# Side-chain substitutions in a minibinder against a Heyndrickxia EIIA protein

## The target and its site

The target was the EIIA component of an N-acetylglucosamine/galactosamine phosphotransferase system from Heyndrickxia, possibly a single domain of the protein. Such systems couple bacterial sugar uptake to phosphorylation.

Target sequence: MIKFIVTGHGHFASGIQSTIKLLAGIQENIAYIDFPEGESNENLREKLEAELKDNRYDTYLFFCDLAGGTPYKEAATLSANRKDAAVTAGCNVGALLESIFVNEKKPAIEMARQIVELSRKAAIYFGEKKATAADPTETDGI

Starting binder sequence: QSILLRMMTKKQRRTFVRNQLRQARRTFKERGATTLAEKEAVLRERNAALDPKLFDAIRAGIR

In silico complex, binder last:
Amino acid sequence: MIKFIVTGHGHFASGIQSTIKLLAGIQENIAYIDFPEGESNENLREKLEAELKDNRYDTYLFFCDLAGGTPYKEAATLSANRKDAAVTAGCNVGALLESIFVNEKKPAIEMARQIVELSRKAAIYFGEKKATAADPTETDGI
Amino acid sequence: QSILLRMMTKKQRRTFVRNQLRQARRTFKERGATTLAEKEAVLRERNAALDPKLFDAIRAGIR
């Protein structure tokens, strides 16, 4: 079973938590670890490391706010010598929400690739066209 | 139909319902909820804002 560890600056993780609870209810397999102003890197690392010691799960995915930020760097350090953990950053809540439904045996790195791909497809602005250049079958009437 | 249902395949809806029911049953045991009324109260607490179609599917599993 996969465990998600959502972590980021300020209230990133608790903000995501409120959205997931609203849309999908309580999800036992998601931990939410904020990195608030004034917290040390070492304290954050201890919290993240504790979440990796959950015997109920065999696969772990870090869902970080910003690539290169402290939460991302600590997650990457903790994951460096493990095949059961992977790290994402800059992804959106829609990708996380959709990944919760999968809840199947999948290597951590494959889950990370999927979340990134879903996030890239979900990132849009109003009025943009999904350019699949030269696709004459694009006749969606919805 | 809610945003959540639009994101899910039929298979994913069944998997979601099964997983939510598994988690709820752990909570029933932890709280000593044995009556149907007690179990429904736990489900409402866990899933108060969940799409009614998904909620009803979960509730059907405790009967």
């Amino acid at each position: 079973m996969i465990k998600f560890i959502v972590t980021g600056h300020g209230h990133f993780a608790s903000g995501i938590q409120s959205t997931i609870k609203l849309l999908a209810g309580i999800q036992e397999n998601i931990a939410y670890i904020d990195f608030p102003e004034g917290e040390s890197n070492e304290n954050l690392r201890e919290k993240l490391e504790a979440e990796l010691k959950d015997n109920r799960y065999d696969t772990y995915l870090f869902f970080c706010d910003l690539a290169g930020g402290t939460p991302y760097k600590e997650a990457a350090t903790l994951s460096a010598n493990r095949k059961d953990a992977a790290v994402t950053a800059g992804c959106n809540v829609g990708a996380l929400l959709e990944s919760i439904f999968v809840n199947e045996k999948k290597p951590a790195i494959e889950m990370a690739r999927q979340i990134v791909e879903l996030s890239r497809k979900a990132a849009i602005y109003f009025g943009e066209k999904k350019a699949t250049a030269a696709d004459p079958t694009e006749t969606d009437g919805i | 139909q809610s945003i959540l249902l639009r994101m899910m395949t039929k298979k994913q809806r069944r998997t979601f319902v099964r997983n939510q029911l598994r988690q709820a049953r752990r909570t029933f045991k932890e709280r000593g909820a044995t009556t149907l009324a007690e179990k429904e109260a736990v489900l409402r607490e866990r899933n108060a804002a969940l799409d009614p179609k998904l909620f009803d599917a979960i509730r059907a599993g405790i009967r």

The site comprised two helical stretches of the target, Lys21 to Ala24 and Gly94 to Phe101, together with the loops that follow them and Met1. All structures and changes in binding were computed, and none was measured experimentally.

The 63-residue starting binder could not be placed on the target with confidence. Each round modified the template, meaning the best design so far, and was compared with it. Substitutions always refer to the binder.

## The binder's first two helices

In round 1, Gln23→Val in helix 2 was predicted to diminish binding. Neither design adopted a reliable pose, so contacts could not explain the difference, and Gln23 stayed.

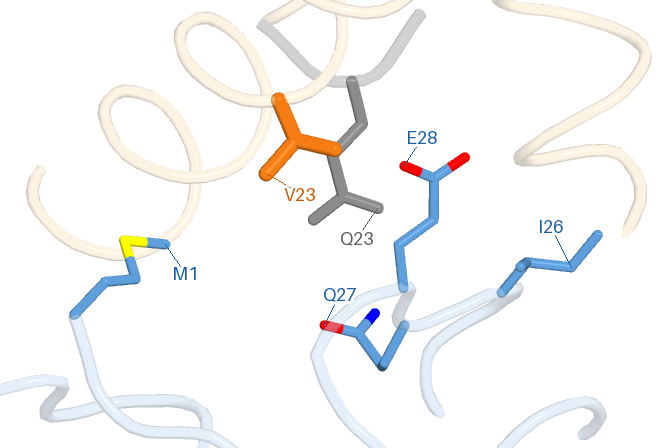
Gln23→Val near target Met1, Ile26, Gln27 and Glu28, with the old side chain in gray, the new one in orange and target residues in blue. Dashes in these pictures mark polar contacts in a single prediction; the discussion ignores those that don't recur across predictions.

Round 2 introduced Leu4→Met/Thr27→Val/Ala49→Thr, which was predicted to boost binding and became the template. A defined pose emerged, with Met4 in helix 1 resting against the target's hydrophobic Leu23, Ala24 and Phe101. Thr49, in a loop, packed against target Leu22 and hydrogen-bonded to its backbone, while Val27 made no consistent contact. No one substitution could be credited.

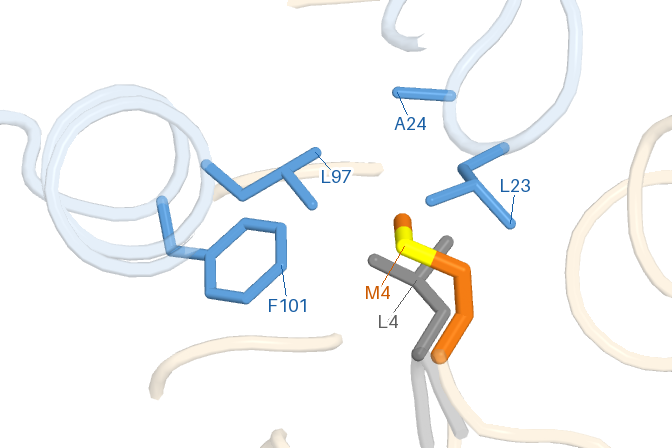
Leu4→Met with target Leu23, Ala24, Leu97 and Phe101.

Met8→Glu, in round 3, was predicted to be deleterious. Met8, in the loop after helix 1, had lain against target Phe101, and the variant had no dependable pose. A carboxylate is probably a poor partner for that nonpolar ring.

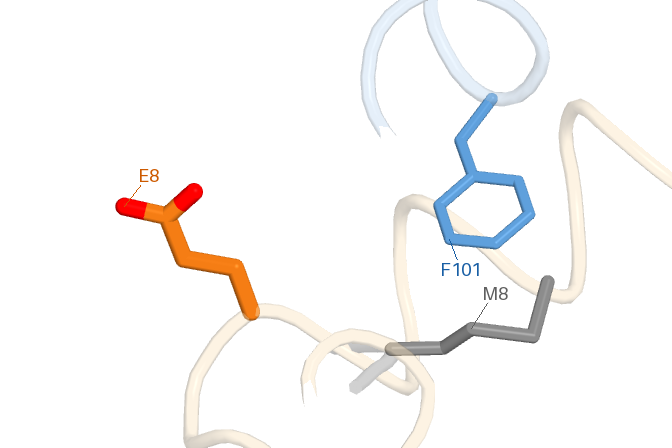
Met8→Glu beside target Phe101, with the variant overlaid on the template's pose.

In round 4, Met4→Gln was expected to diminish binding, and the pose again became uncertain. Glutamine has roughly methionine's reach, so its polar amide was the likely problem against target Leu23, Ala24 and Phe101.

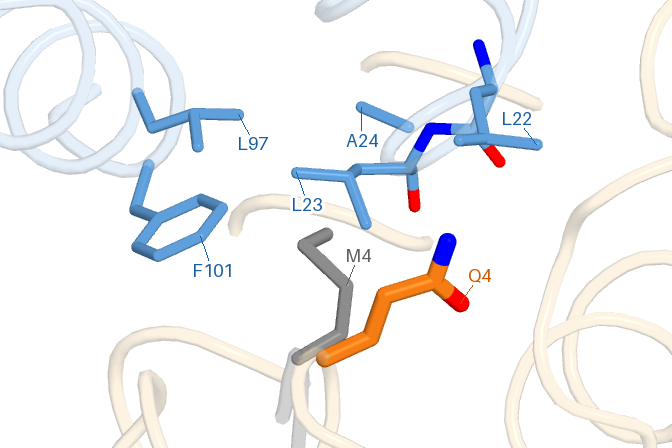
Met4→Gln overlaid on the template's pose, near target Leu23, Ala24, Leu97 and Phe101.

Gln12→Lys in helix 2 was predicted to be beneficial in round 5 and was carried forward. Like glutamine, lysine packed against target Phe101, but it also formed a salt bridge with target Glu98. Its nonpolar stem and charged tip apparently suited this pair of neighbors, although binder Arg26 lost a salt bridge to target Glu28.

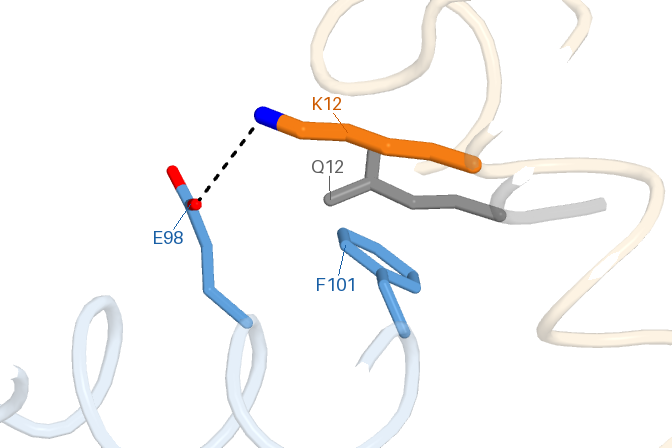
Gln12→Lys with target Glu98 and Phe101.

## The target's Glu28 loop and Phe101 surface

Round 6 tested Arg46→Tyr in helix 3, which was predicted to diminish binding sharply. Arg46 had packed against target Ile26 and Glu28, with a backbone-to-backbone hydrogen bond to the former and a salt bridge to the latter. The variant could not be reliably placed, possibly because this template depended on that charge pair.

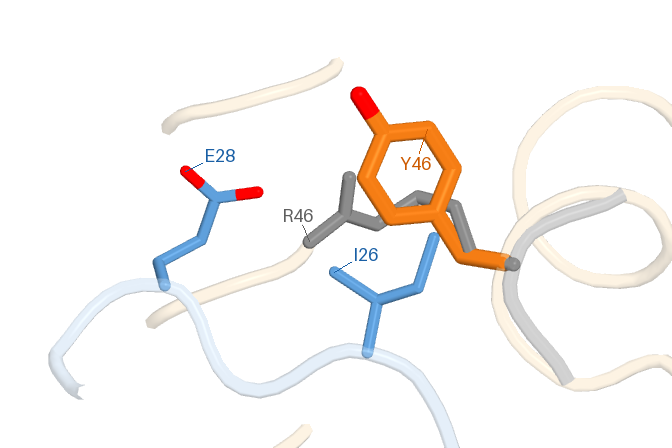
Arg46→Tyr overlaid on the template's pose, beside target Ile26 and Glu28.

For Phe16→Met in round 7, the prediction was deleterious. Phe16 in helix 2 had covered target Ala24, Ile100 and Phe101, whereas methionine gave no clear pose. Both are hydrophobic, which suggested that the ring's size and rigidity mattered.

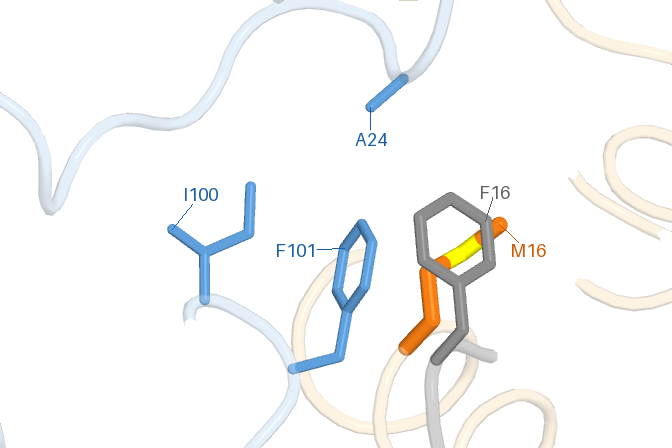
Phe16→Met with target Ala24, Ile100 and Phe101.

The charge reversal Glu30→Arg in helix 2 was predicted to boost binding in round 8, and it entered the template. Glu30 had only grazed target Arg56. Arg30 formed a salt bridge with target Glu28, which seemingly outweighed any repulsion from Arg56 nearby.

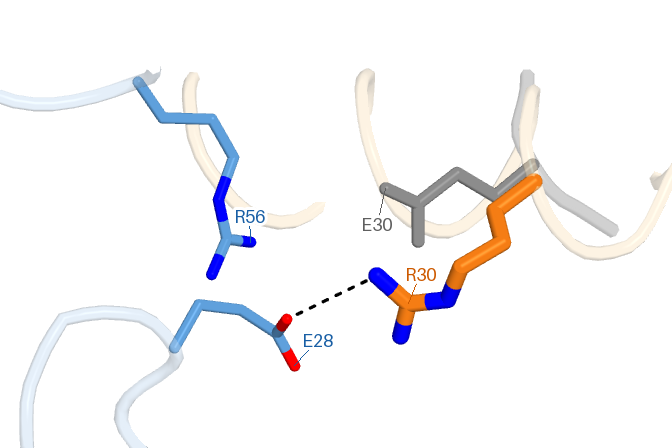
Glu30→Arg with target Glu28 and Arg56.

Round 9 combined Phe16→Met/Gln23→Phe/Leu50→Lys and was predicted to be strongly deleterious, leaving the pose unresolved. Besides removing the Phe16 ring, it replaced an amide that had hydrogen-bonded to target Asn29 and the Glu28 backbone. It also put a charge where Leu50, in a loop, had packed against target Ala24. Only Phe16→Met had been tested alone, so the loss could not be apportioned.

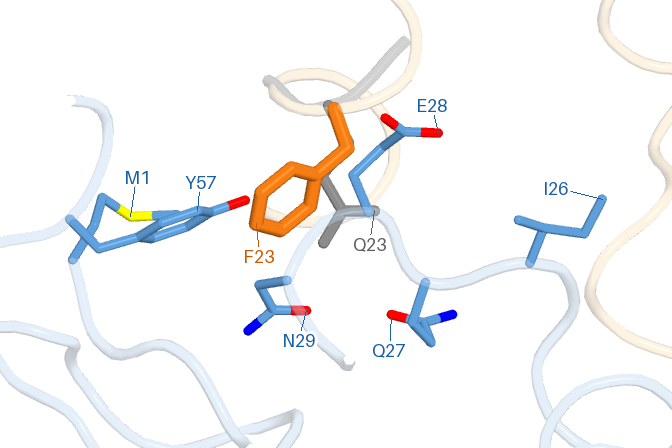
Gln23→Phe overlaid on the template's pose, near target Met1, Ile26, Glu28 and Asn29.

A large drop in binding was predicted for Lys12→Tyr in round 10. Lysine had engaged target Glu98 and Phe101, while tyrosine yielded no trustworthy pose. Lost charge was probably not the whole cause, since neutral glutamine had supported a pose, and the bulky ring may have fitted badly.

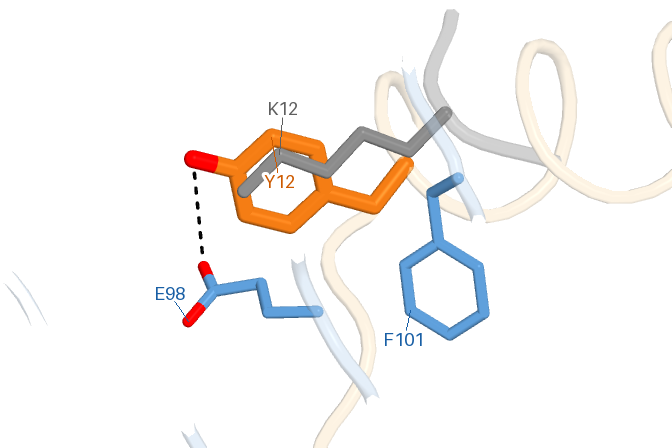
Lys12→Tyr with target Glu98 and Phe101.

## The binder's loops and polar contacts

In round 11, Leu50→Tyr was predicted to diminish binding markedly. Leucine had sat against target Ala24, and the variant's placement was uncertain. This spot may accommodate an aliphatic side chain more readily than a larger, polar-tipped ring.

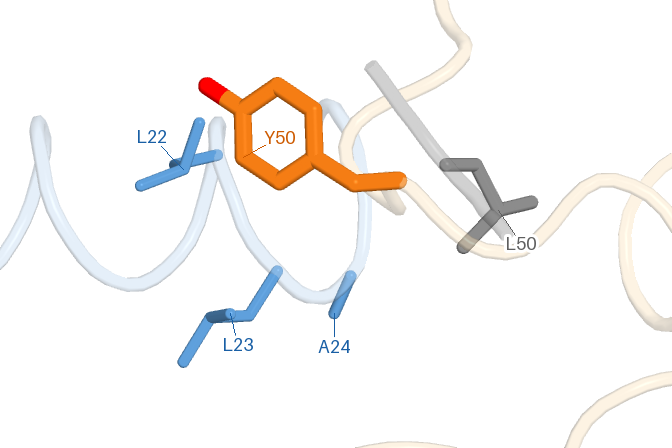
Leu50→Tyr overlaid on the template's pose, near target Leu22, Leu23 and Ala24.

Gln23→Phe/Arg30→Glu was predicted to be deleterious in round 12. Phe23 packed against target Met1, Glu28 and Asn29 but could not reproduce glutamine's hydrogen bonds. Glu30 gave up the salt bridge to target Glu28, and binder Val27 lost a contact it had by then made with that residue. The reversal at position 30 might have sufficed, leaving phenylalanine's own effect unclear.

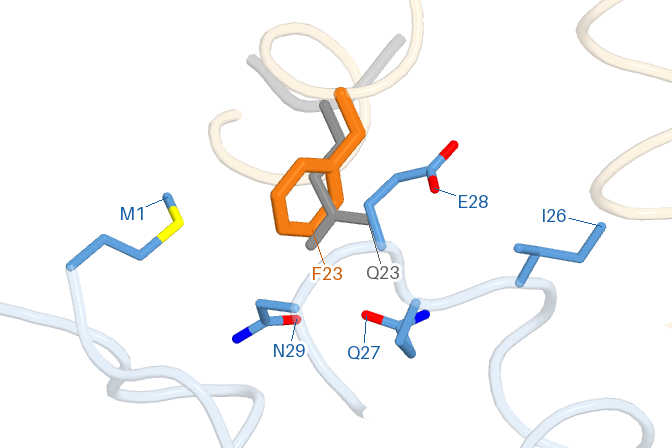
Gln23→Phe with target Met1, Ile26, Glu28 and Asn29.

Round 13 brought Met7→Gln/Lys12→Gln/Arg22→Asn, which was predicted to diminish binding substantially. Met7 in helix 1 had packed against target Leu97 and Glu98, while Lys12 and Arg22 in helix 2 had formed salt bridges with target Glu98 and Glu104, respectively. Of the three neutral amides, only Gln12 still brushed the target. Lost packing and lost charge pairing may both have contributed.

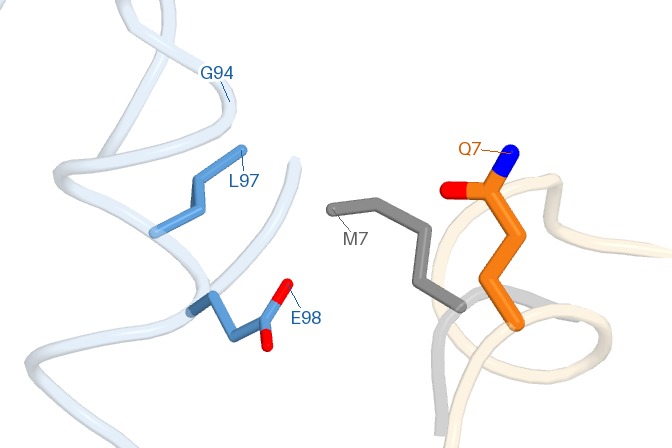
Met7→Gln with target Gly94, Leu97 and Glu98.

With Gln1→Tyr/Arg46→Trp/Thr49→Leu in round 14, the predicted effect was severely deleterious and no firm pose remained. Gln1 had scarcely reached target Leu23, but Arg46 had engaged target Ile26 and Glu28, and Thr49 had hydrogen-bonded to the target's Leu22 backbone. Bulkier, less polar replacements may have disrupted either attachment.

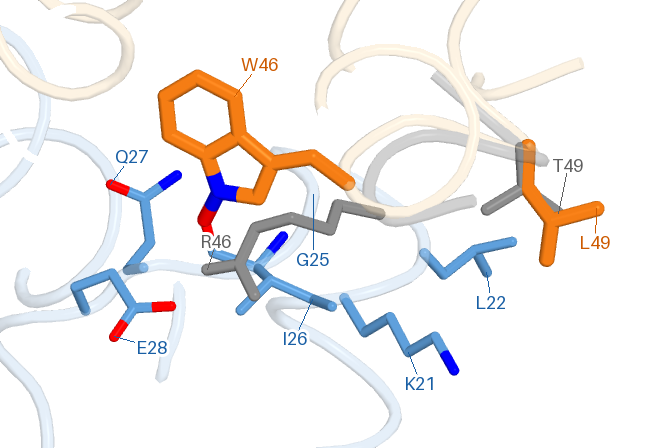
Arg46→Trp/Thr49→Leu with target Lys21, Leu22, Ile26 and Glu28.

## Along the target's loops

Asn47→Tyr, in the loop after helix 3, was predicted to be beneficial in round 15 and was retained. Asparagine had made only glancing contact with target Ala24 and Gly25. Tyrosine packed against Gly25, where the absence of a side chain probably let a ring approach the backbone. Binder Gln23 also gained a hydrogen bond to the backbone of target Ile26.

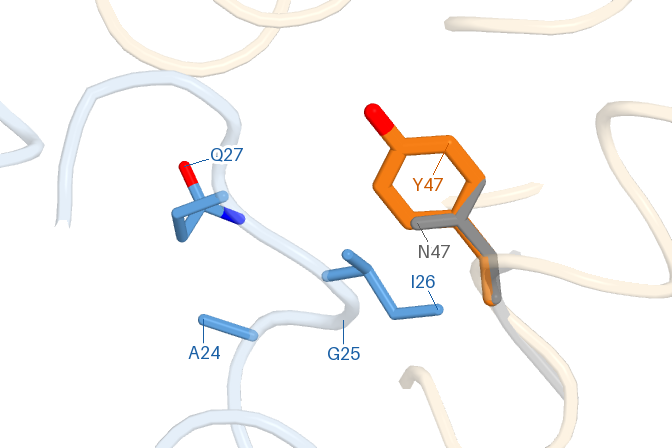
Asn47→Tyr with target Ala24, Gly25, Ile26 and Gln27.

In round 16, Arg22→Ser was predicted to be about neutral, and the template was unchanged. In this template Arg22 lay against target Met1 rather than pairing with Glu104. Serine made no lasting contact, suggesting that the Met1 interaction contributed little.

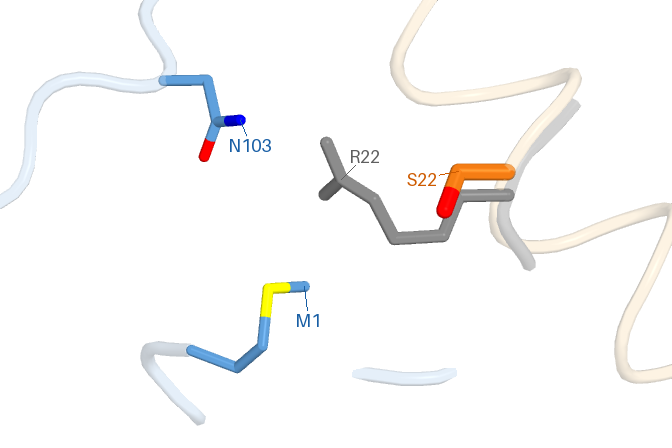
Arg22→Ser with target Met1 and Asn103.

Round 17 paired Ile3→Val/Arg46→Tyr, which was predicted to boost binding and was adopted. Ile3 in helix 1 had only skimmed target Leu23, and valine made no stable contact. Tyr46 kept arginine's packing and its backbone bond to target Ile26, and replaced the Glu28 salt bridge with a hydrogen bond. Binder Arg22 left target Met1 to pair with Glu104 again, while binder Val27 lost contact with Glu28.

The contrast with round 6 suggested that context mattered. Arg30 now supplied a positive partner for target Glu28, and Tyr47 added packing next door, which may have made Arg46 dispensable. Neither of the round's substitutions was tested alone in this template.

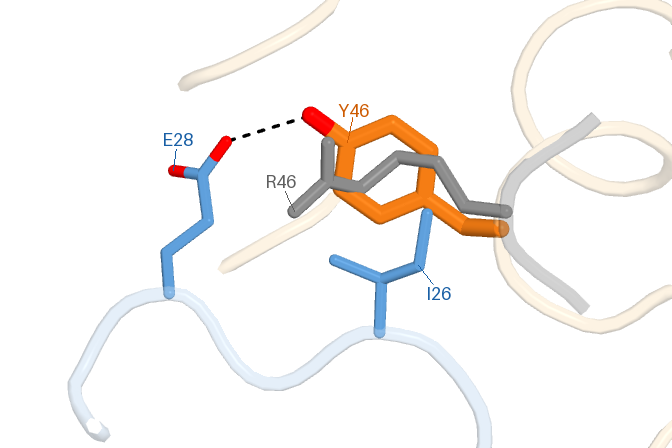
Arg46→Tyr with target Ile26 and Glu28.

## The complete interface

The round 17 design was the best overall, with a confidently modelled interface and far better predicted binding than the start. It carried Ile3→Val/Leu4→Met/Gln12→Lys/Thr27→Val/Glu30→Arg/Arg46→Tyr/Asn47→Tyr/Ala49→Thr.

Final binder sequence: QSVMLRMMTKKKRRTFVRNQLRQARRVFKRRGATTLAEKEAVLREYYATLDPKLFDAIRAGIR

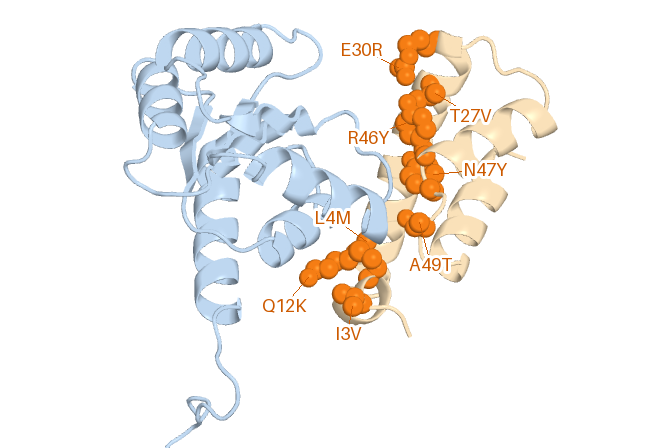
The final complex, with the target in pale blue, the binder in pale orange and side chains that differ from the start as orange spheres.

The predictions favored hydrophobic coverage of the target's helices. Binder Met4, Met7, Met8 and Phe16 all met target Phe101 and between them reached Leu23, Ala24, Leu97 and Ile100. Binder Thr15 extended this patch to target Val102, and Leu50 covered Ala24. Around it, positive side chains suited the target's glutamates: Lys12 for Glu98 and Arg30 for Glu28, with weaker evidence for Arg22 at Glu104.

Along target Lys21 to Glu28, the predictions favored hydrogen bonding combined with close packing. Binder Gln23 and Thr49 bonded to the target backbone, Gln20 bonded to target Gln27, and Tyr47 lay on target Gly25. Position 46 engaged target Ile26 and Glu28, with tyrosine succeeding only alongside Val3, Arg30 and Tyr47.

The predictions argued against polar or charged replacements for Met4 and Met8, loss of the Phe16 ring, tyrosine at positions 12 or 50, and leaving target Glu28 without a positively charged partner.